Engineer: The target is FYVE, RhoGEF and PH domain-containing protein 5-like isoform X1 from Notothenia coriiceps, possibly just one domain of it: MSITQVTVTEEGSISGALQRSKKTKRNWKKLWFLLRDKVLYTYRVQEEKVASESLPLLGFTVKLPEKQWGEEEANVFQLYHKNTLYYSFRAEDTYTAERWVNAMEEATVL

The starting minibinder is: EEELFLFKFKVDDEDDYEEVMAFAFELAEEVEEENPGKDVSYFMFYDEDENTFEFKVLLYDEDEEEEQ

Computed backbone of the complex, before any changes:
Amino acid sequence: MSITQVTVTEEGSISGALQRSKKTKRNWKKLWFLLRDKVLYTYRVQEEKVASESLPLLGFTVKLPEKQWGEEEANVFQLYHKNTLYYSFRAEDTYTAERWVNAMEEATVL
Amino acid sequence: EEELFLFKFKVDDEDDYEEVMAFAFELAEEVEEENPGKDVSYFMFYDEDENTFEFKVLLYDEDEEEEQ
Repeated sequence: MSITQVTVTEEGSISGALQRSKKTKRNWKKLWFLLRDKVLYTYRVQEEKVASESLPLLGFTVKLPEKQWGEEEANVFQLYHKNTLYYSFRAEDTYTAERWVNAMEEATVL
Repeated sequence: EEELFLFKFKVDDEDDYEEVMAFAFELAEEVEEENPGKDVSYFMFYDEDENTFEFKVLLYDEDEEEEQ
């Protein structure tokens, strides 16, 4: 699919395309994300000037799915708040997934 | 664009933060289900200095995107 490029524009800022699914529904949709100042902004496409969503990550937990999600989900990571799963993300490769996980984990705490 | 909801909650502790977050996600899901085919924007912000959580929902007519 598209090249998995992660743009590091400023310290603590990361942007790029990820597939996202609500909870474990596996209805993956490719969206563009910008994580800045601990807020995750979502754009329908990279060219949009206005974000379609914003989510403060404070208090979330980043987790990797259980191994039985399927082999195709090797680069999946999830956002939980308390014990509730809200989003699953899938990166196109391992390096992209690791960078997003690290960035999101940092944004979940002050 | 049309603003459907704007909520601002005073958050006193972590339990309030959890409850407001859960409410925001439940409302966002309901709005999306009730408006399949419209662009729905959801914005959640937390202001640490004022201890307030803001949740805003906007609807867009898809025709507004044809000119891009």

Analyst: All structures and binding outcomes here are computed predictions, with no experiment behind them.

Engineer: What do the binder edits M21G, F43V and E48F do?

Analyst: Predicted binding is greatly reduced, and no reliable pose emerges. Binder Met21, in the first helix, lay against target Phe60 and His81, while Phe43, in the second strand, covered target Ala51, Ser52 and Glu53. Shrinking both probably sacrifices buried surface, though the loop edit at 48 may contribute.

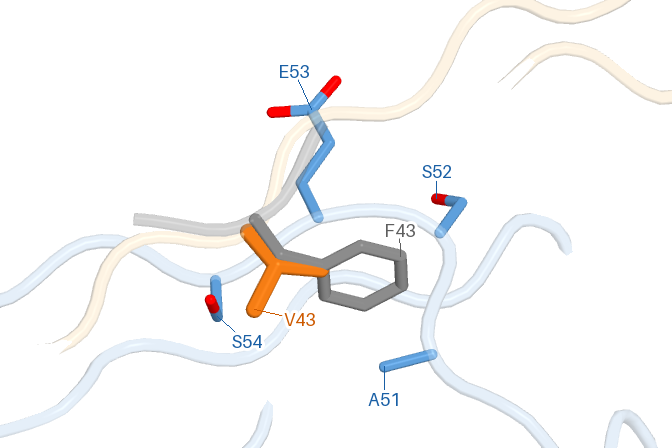
F43V overlaid on the earlier pose near target Ala51 to Ser54, with the old side chain gray, the new one orange and target residues blue. Here and below, any dashes link polar atoms that lie close in one sampled model; the description keeps to bonds found in a majority of the models.

Engineer: What about F43I, E48R and F53I?

Analyst: This design is predicted to bind worse, in a different pose. Binder Ile43 only grazes target Ser52, suggesting it cannot replace the broad ring. Arg48 hydrogen-bonds to the backbone of target Asp37, and binder position 53 loses its faint contact with target Pro56.

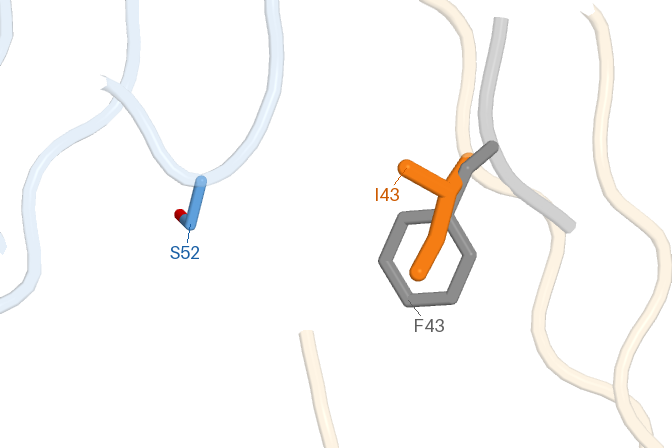
F43I near target Ser52, with the old binder overlaid on the new pose.

Engineer: And V40L with E67V?

Analyst: Predicted affinity is higher, making this the best design so far. Binder Val40, in the second strand, only brushed target Ser52; Leu40 makes a backbone hydrogen bond to target Arg44. Leucine may settle the strand differently, but Val67, away from the interface, could also matter.

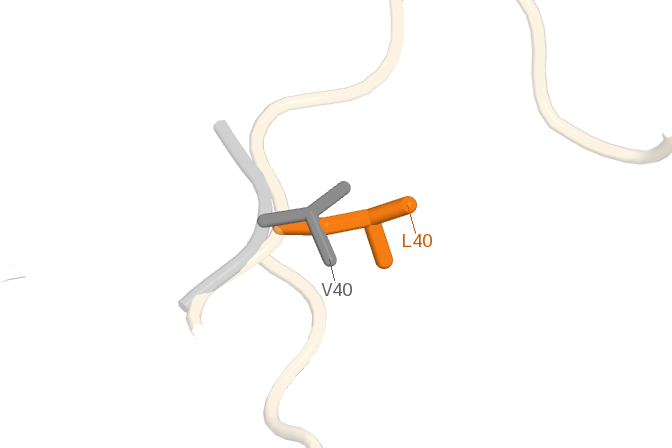
V40L, with no target residue close enough to draw.

Engineer: Keeping those, what happens with F25L, E32D and E66L?

Analyst: Predicted binding is improved, so these edits carry forward too. On the helix, binder Leu25 keeps target Phe60 and Tyr86 but trades Leu55 and Tyr87 for His81. Asp32 preserves the salt bridge to target Lys22, and Leu66 makes no lasting contact. Binder Met21, Glu26 and Glu29 gain target Pro56, Tyr86 and Lys23 respectively, while Glu18 loses Lys82. The smaller leucine may let the helix reseat.

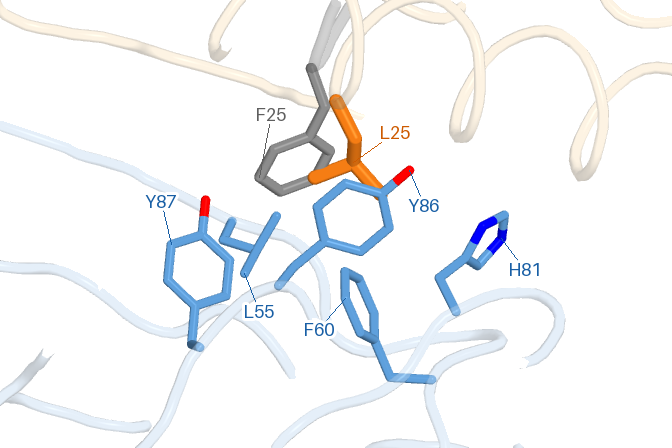
F25L among target Leu55, Phe60, His81, Tyr86 and Tyr87.

Engineer: How do A28E, S41G and M44A fare?

Analyst: Predicted affinity is much lower. Binder Glu28 gains a salt bridge to target Lys22, but Gly41 gives up serine's hydrogen bonds to target Arg44 and Ser52, and Glu26 loses its bond to target Tyr86. Ala44 still pairs with target Ser54 and touches Pro56, though it presumably buries less than methionine. No single cause stands out.

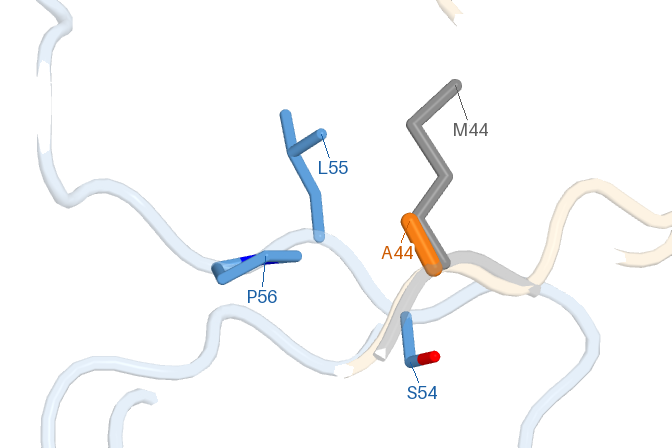
M44A beside target Ser54, Leu55 and Pro56.

Engineer: What about E26Q and F43S?

Analyst: The design is predicted to bind far worse. Binder Gln26 lets go of target Tyr86, and Ser43 merely skims the strand that phenylalanine covered. Binder Tyr42 also loses its backbone pairing with target Ser52, so the ring may help hold the two strands together.

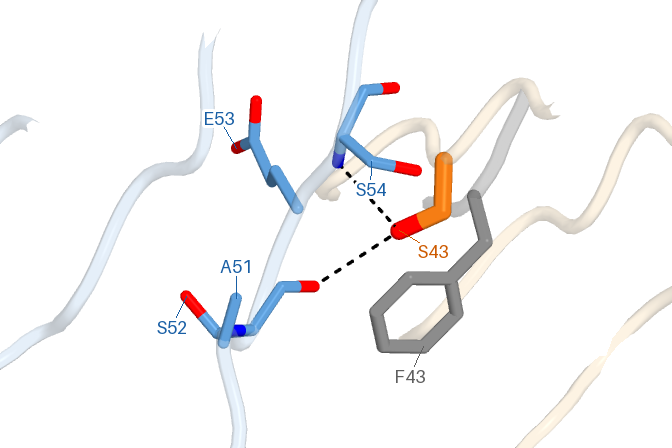
F43S beside target Ala51 to Ser54.

Engineer: And E18F, A22S and D39E?

Analyst: Predicted binding is reduced. Binder Phe18 exchanges a hydrogen bond to target His81 for contact with Gly59, Phe60 and His81. Ser22 bonds to target Tyr86, and Glu39 keeps the bridge to target Arg44. However, binder Met21 and Leu25 lose His81, and Leu25 loses Phe60, so the new contacts may come at the expense of better ones.

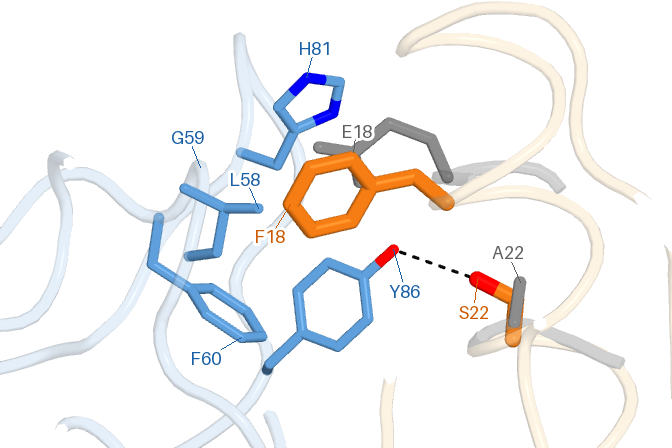
E18F and A22S near target Phe60, His81 and Tyr86, with the old binder overlaid on the new pose.

Engineer: What comes of L40S, L66H and V67I?

Analyst: Predicted affinity drops sharply. Binder Ser40, like leucine in the best design so far, only brushes the target. His66 meets target Arg44, Ile67 stays clear, and Glu26 loses target Tyr86. These changes hardly explain so large a drop; Leu40 might support the binder's own fold.

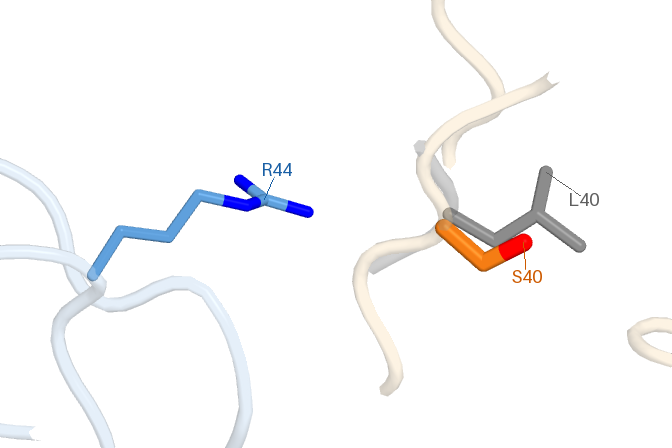
L40S near target Arg44.

Engineer: Suppose we take L25F, Y42H and E48S?

Analyst: That design is predicted to bind worse. Binder Phe25 returns to target Leu55 and Tyr87, leaving Phe60 and His81. The helix contacts with target Pro56, Tyr86 and Lys23 that arrived with leucine disappear, supporting the reseating idea. His42 keeps the strand pairing, and Ser48 loses a marginal contact with target Leu110.

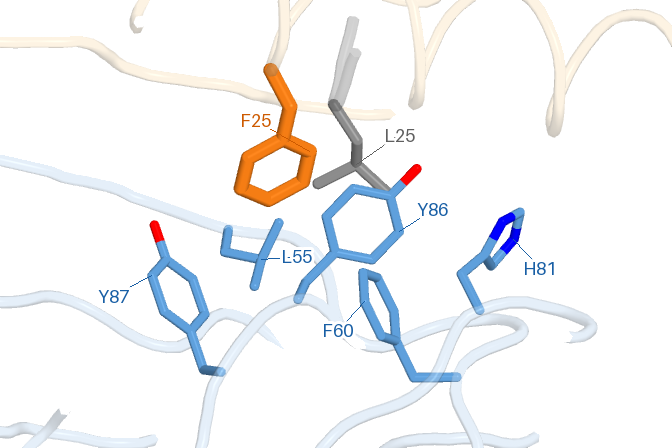
L25F among target Leu55, Phe60, His81, Tyr86 and Tyr87.

Engineer: What about E18V and Q68S?

Analyst: Predicted affinity is lower. Binder Val18 rests against target Lys82 but cannot hydrogen-bond to His81, and a new bridge from binder Glu19 to Lys82 does not make up for it. Since position 68 stays off the target, the likelier cause is losing a polar group at 18.

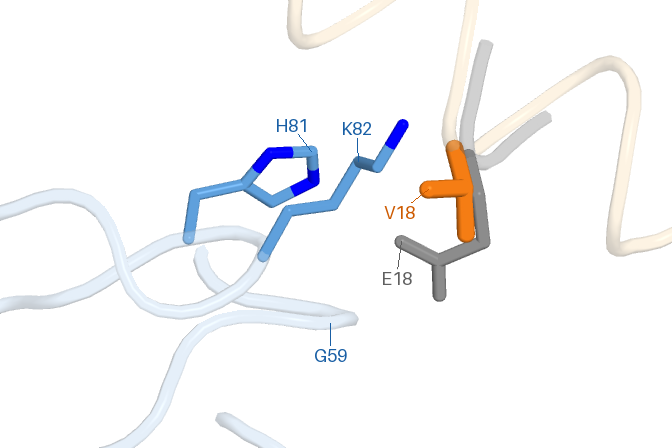
E18V near target Gly59, His81 and Lys82.

Engineer: And E19V, L25Y and D32N?

Analyst: Predicted binding is severely reduced, with no trustworthy pose. Tyrosine may crowd binder Leu25's place among target Phe60, His81 and Tyr86, and neutral Asn32 cannot form the salt bridge to target Lys22. Binder Glu19 had no regular partner.

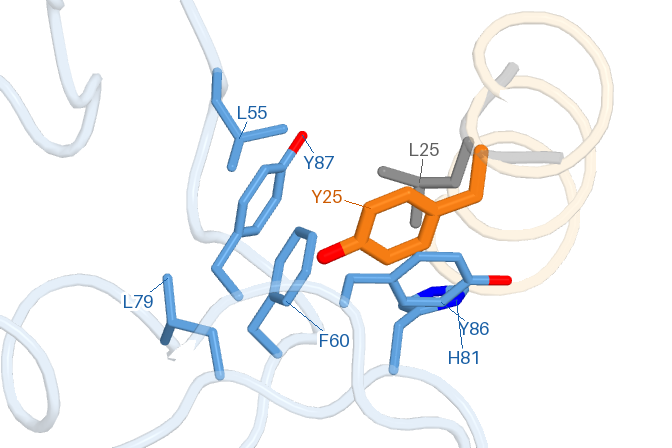
L25Y overlaid on the earlier pose near target Phe60, His81 and Tyr86.

Engineer: How about S41F, F43S and V67E?

Analyst: This one is predicted to bind worse. Binder Phe41 replaces serine's hydrogen bonds with packing against target Leu31, Arg44, Ser52 and Glu53, while Ser43 bonds to target Ser54. Glu67 stays clear. The new ring may partly offset the lost one, but binder Tyr17 releases target Leu58, and Glu26 loses its bond to target Tyr86.

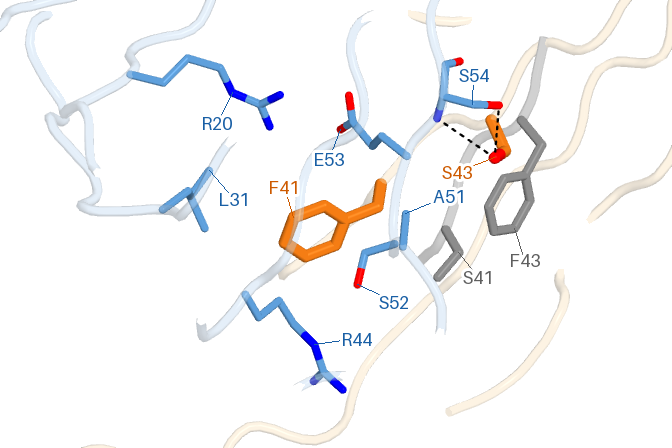
S41F and F43S near target Leu31, Arg44 and Ala51 to Ser54.

Engineer: What do E18N, E26L and Y42M do?

Analyst: Predicted binding is essentially unchanged, and they are not kept. Binder Asn18 still hydrogen-bonds to target His81. Leu26 abandons target Tyr86, but Met42 reaches that ring while retaining the strand pairing. Binder Asp39 loses its bridge to target Arg44. So Glu26's hydrogen bond looks dispensable, at least in this combination.

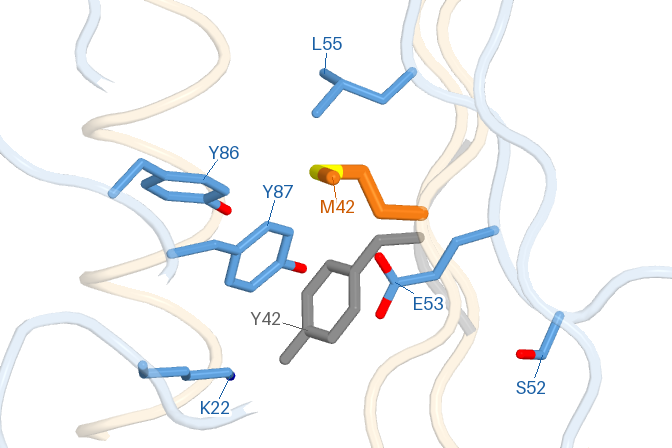
Y42M near target Ser52, Glu53 and Tyr86.

Engineer: And E18A, A22I and M44E?

Analyst: Predicted affinity is far lower, and the pose cannot be placed reliably. Binder Ala18 cannot bond to target His81, and Ile22 adds bulk nearby. Glu44 would put a charge where methionine met nonpolar target Pro56, which is probably costly.

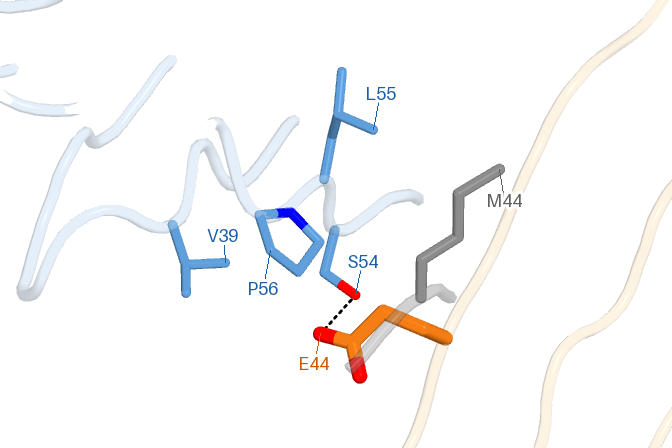
M44E near target Val39, Ser54, Leu55 and Pro56.

Engineer: What happens with Y17V, E29D and V67N?

Analyst: Predicted binding is strongly reduced, and the pose shifts. Binder Tyr17 lay against target Leu58 and hydrogen-bonded to its backbone; valine does neither. Asp29 keeps the bridge to target Lys23, and Asn67 stays clear. Other helix contacts with target His81, Tyr86 and Lys22 vanish, suggesting Tyr17 helps anchor the helix.

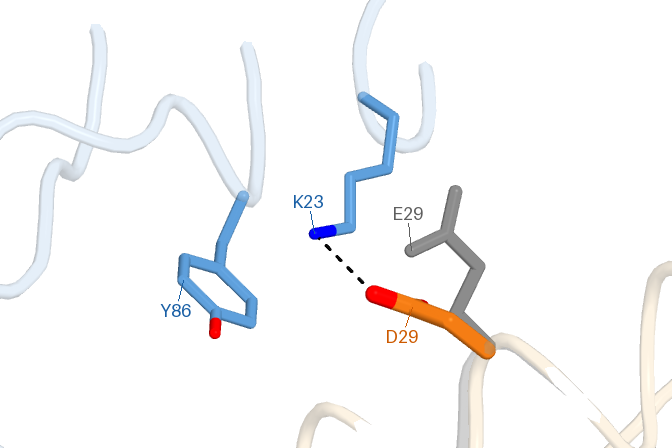
E29D near target Lys23 and Tyr86.

Engineer: What about L25A, L40R and E48L?

Analyst: The design is predicted to bind much worse, without a dependable pose. Binder Ala25 is probably too small to fill the space among target Phe60, His81 and Tyr86. Arg40 brings positive charge near target Arg44, and Leu48 replaces a residue that only grazed target Leu110.

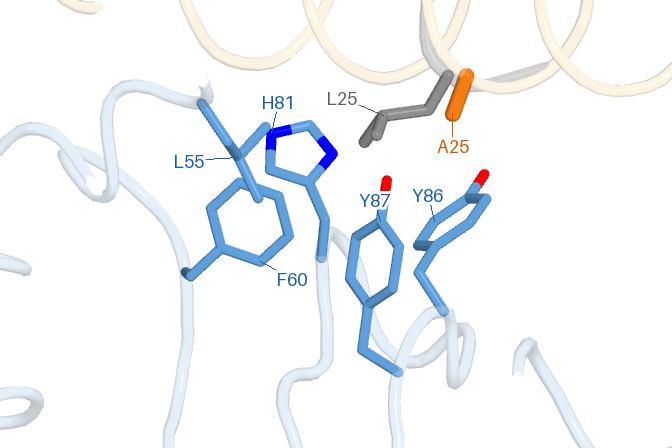
L25A overlaid on the earlier pose near target Phe60, His81 and Tyr86.

Engineer: And D15E, E18D and S41G?

Analyst: Predicted affinity is higher, and this becomes the best design so far. Binder Asp18 swaps the hydrogen bond to target His81 for a salt bridge to Lys82, plausibly a better use of its charge. Glu15 stays off the target, while Glu48 settles against target Leu110. Gly41 again forfeits serine's hydrogen bonds, so those are evidently not essential.

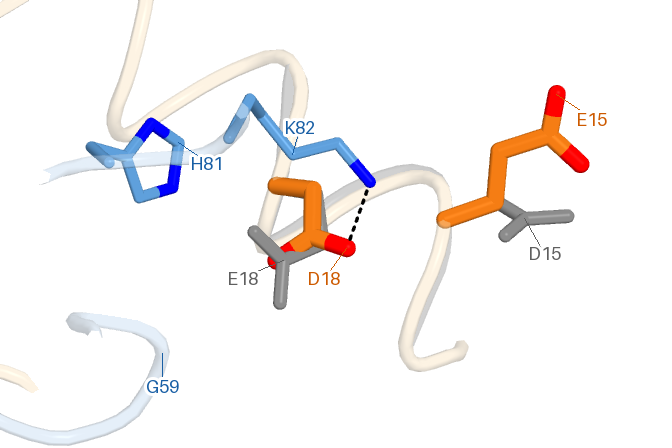
E18D and D15E, with target Gly59, His81 and Lys82.

Engineer: From there, what about E29D, D39E and Y42L?

Analyst: Predicted binding is reduced, with a shifted pose. Binder Leu42 touches target Tyr86 but pairs only with Ser54, losing Ser52. Glu39 bridges to target Lys29 instead of Arg44. Asp29 keeps target Lys23, but Glu26 loses its bonds to Lys23 and Tyr86. Shortening the strand pairing may be part of the cost.

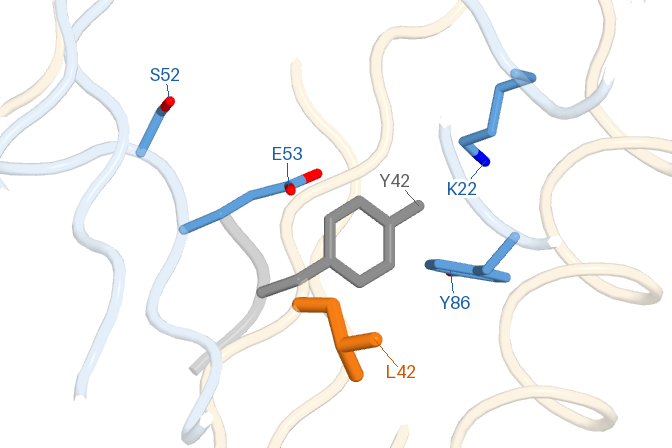
Y42L near target Lys22, Ser52, Glu53 and Tyr86.

Engineer: Which design is best overall?

Analyst: The one carrying D15E, E18D, F25L, E32D, V40L, S41G, E66L and E67V. It has a confidently modelled interface and is predicted to bind far better than the start: EEELFLFKFKVDDEEDYDEVMAFALELAEEVDEENPGKDLGYFMFYDEDENTFEFKVLLYDEDEELVQ

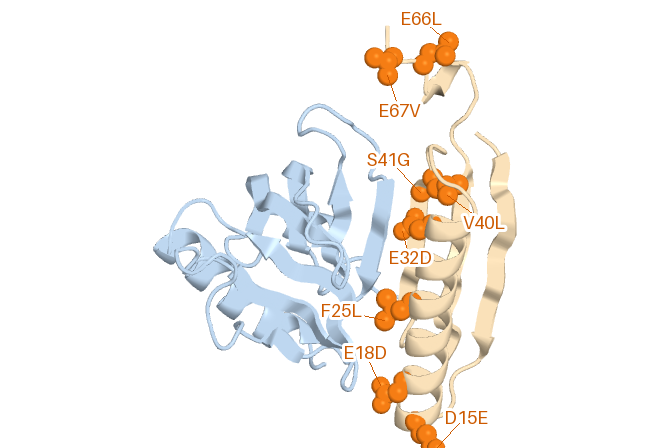
The final complex, with the target pale blue, the binder pale orange and side chains that differ from the start as orange spheres.

Engineer: What does this target want from a binder?

Analyst: The predictions favor a strand and a helix working together, although the edits came in groups, so individual roles are inferred. Binder positions 42 and 44 pair through their backbones with target Ser52 and Ser54. Position 42 can tolerate methionine, while 43 favors phenylalanine and 44 methionine against target Pro56. Nearby, binder Phe45 and Tyr46 cover target Tyr41 and Leu58.

On the helix, they favor Tyr17 at target Leu58, with Met21 and a medium-sized Leu25 against target Phe60 and His81. Around these, acidic binder residues meet the target's positive charges: Asp18 with Lys82, Glu26 and Glu29 with Lys23, Asp32 with Lys22, and Asp39 and Glu65 with Arg44.

They disfavor shrinking binder positions 17, 21, 43 or 44, charging 44, making 18 nonpolar or 40 polar, and putting alanine or an aromatic ring at 25.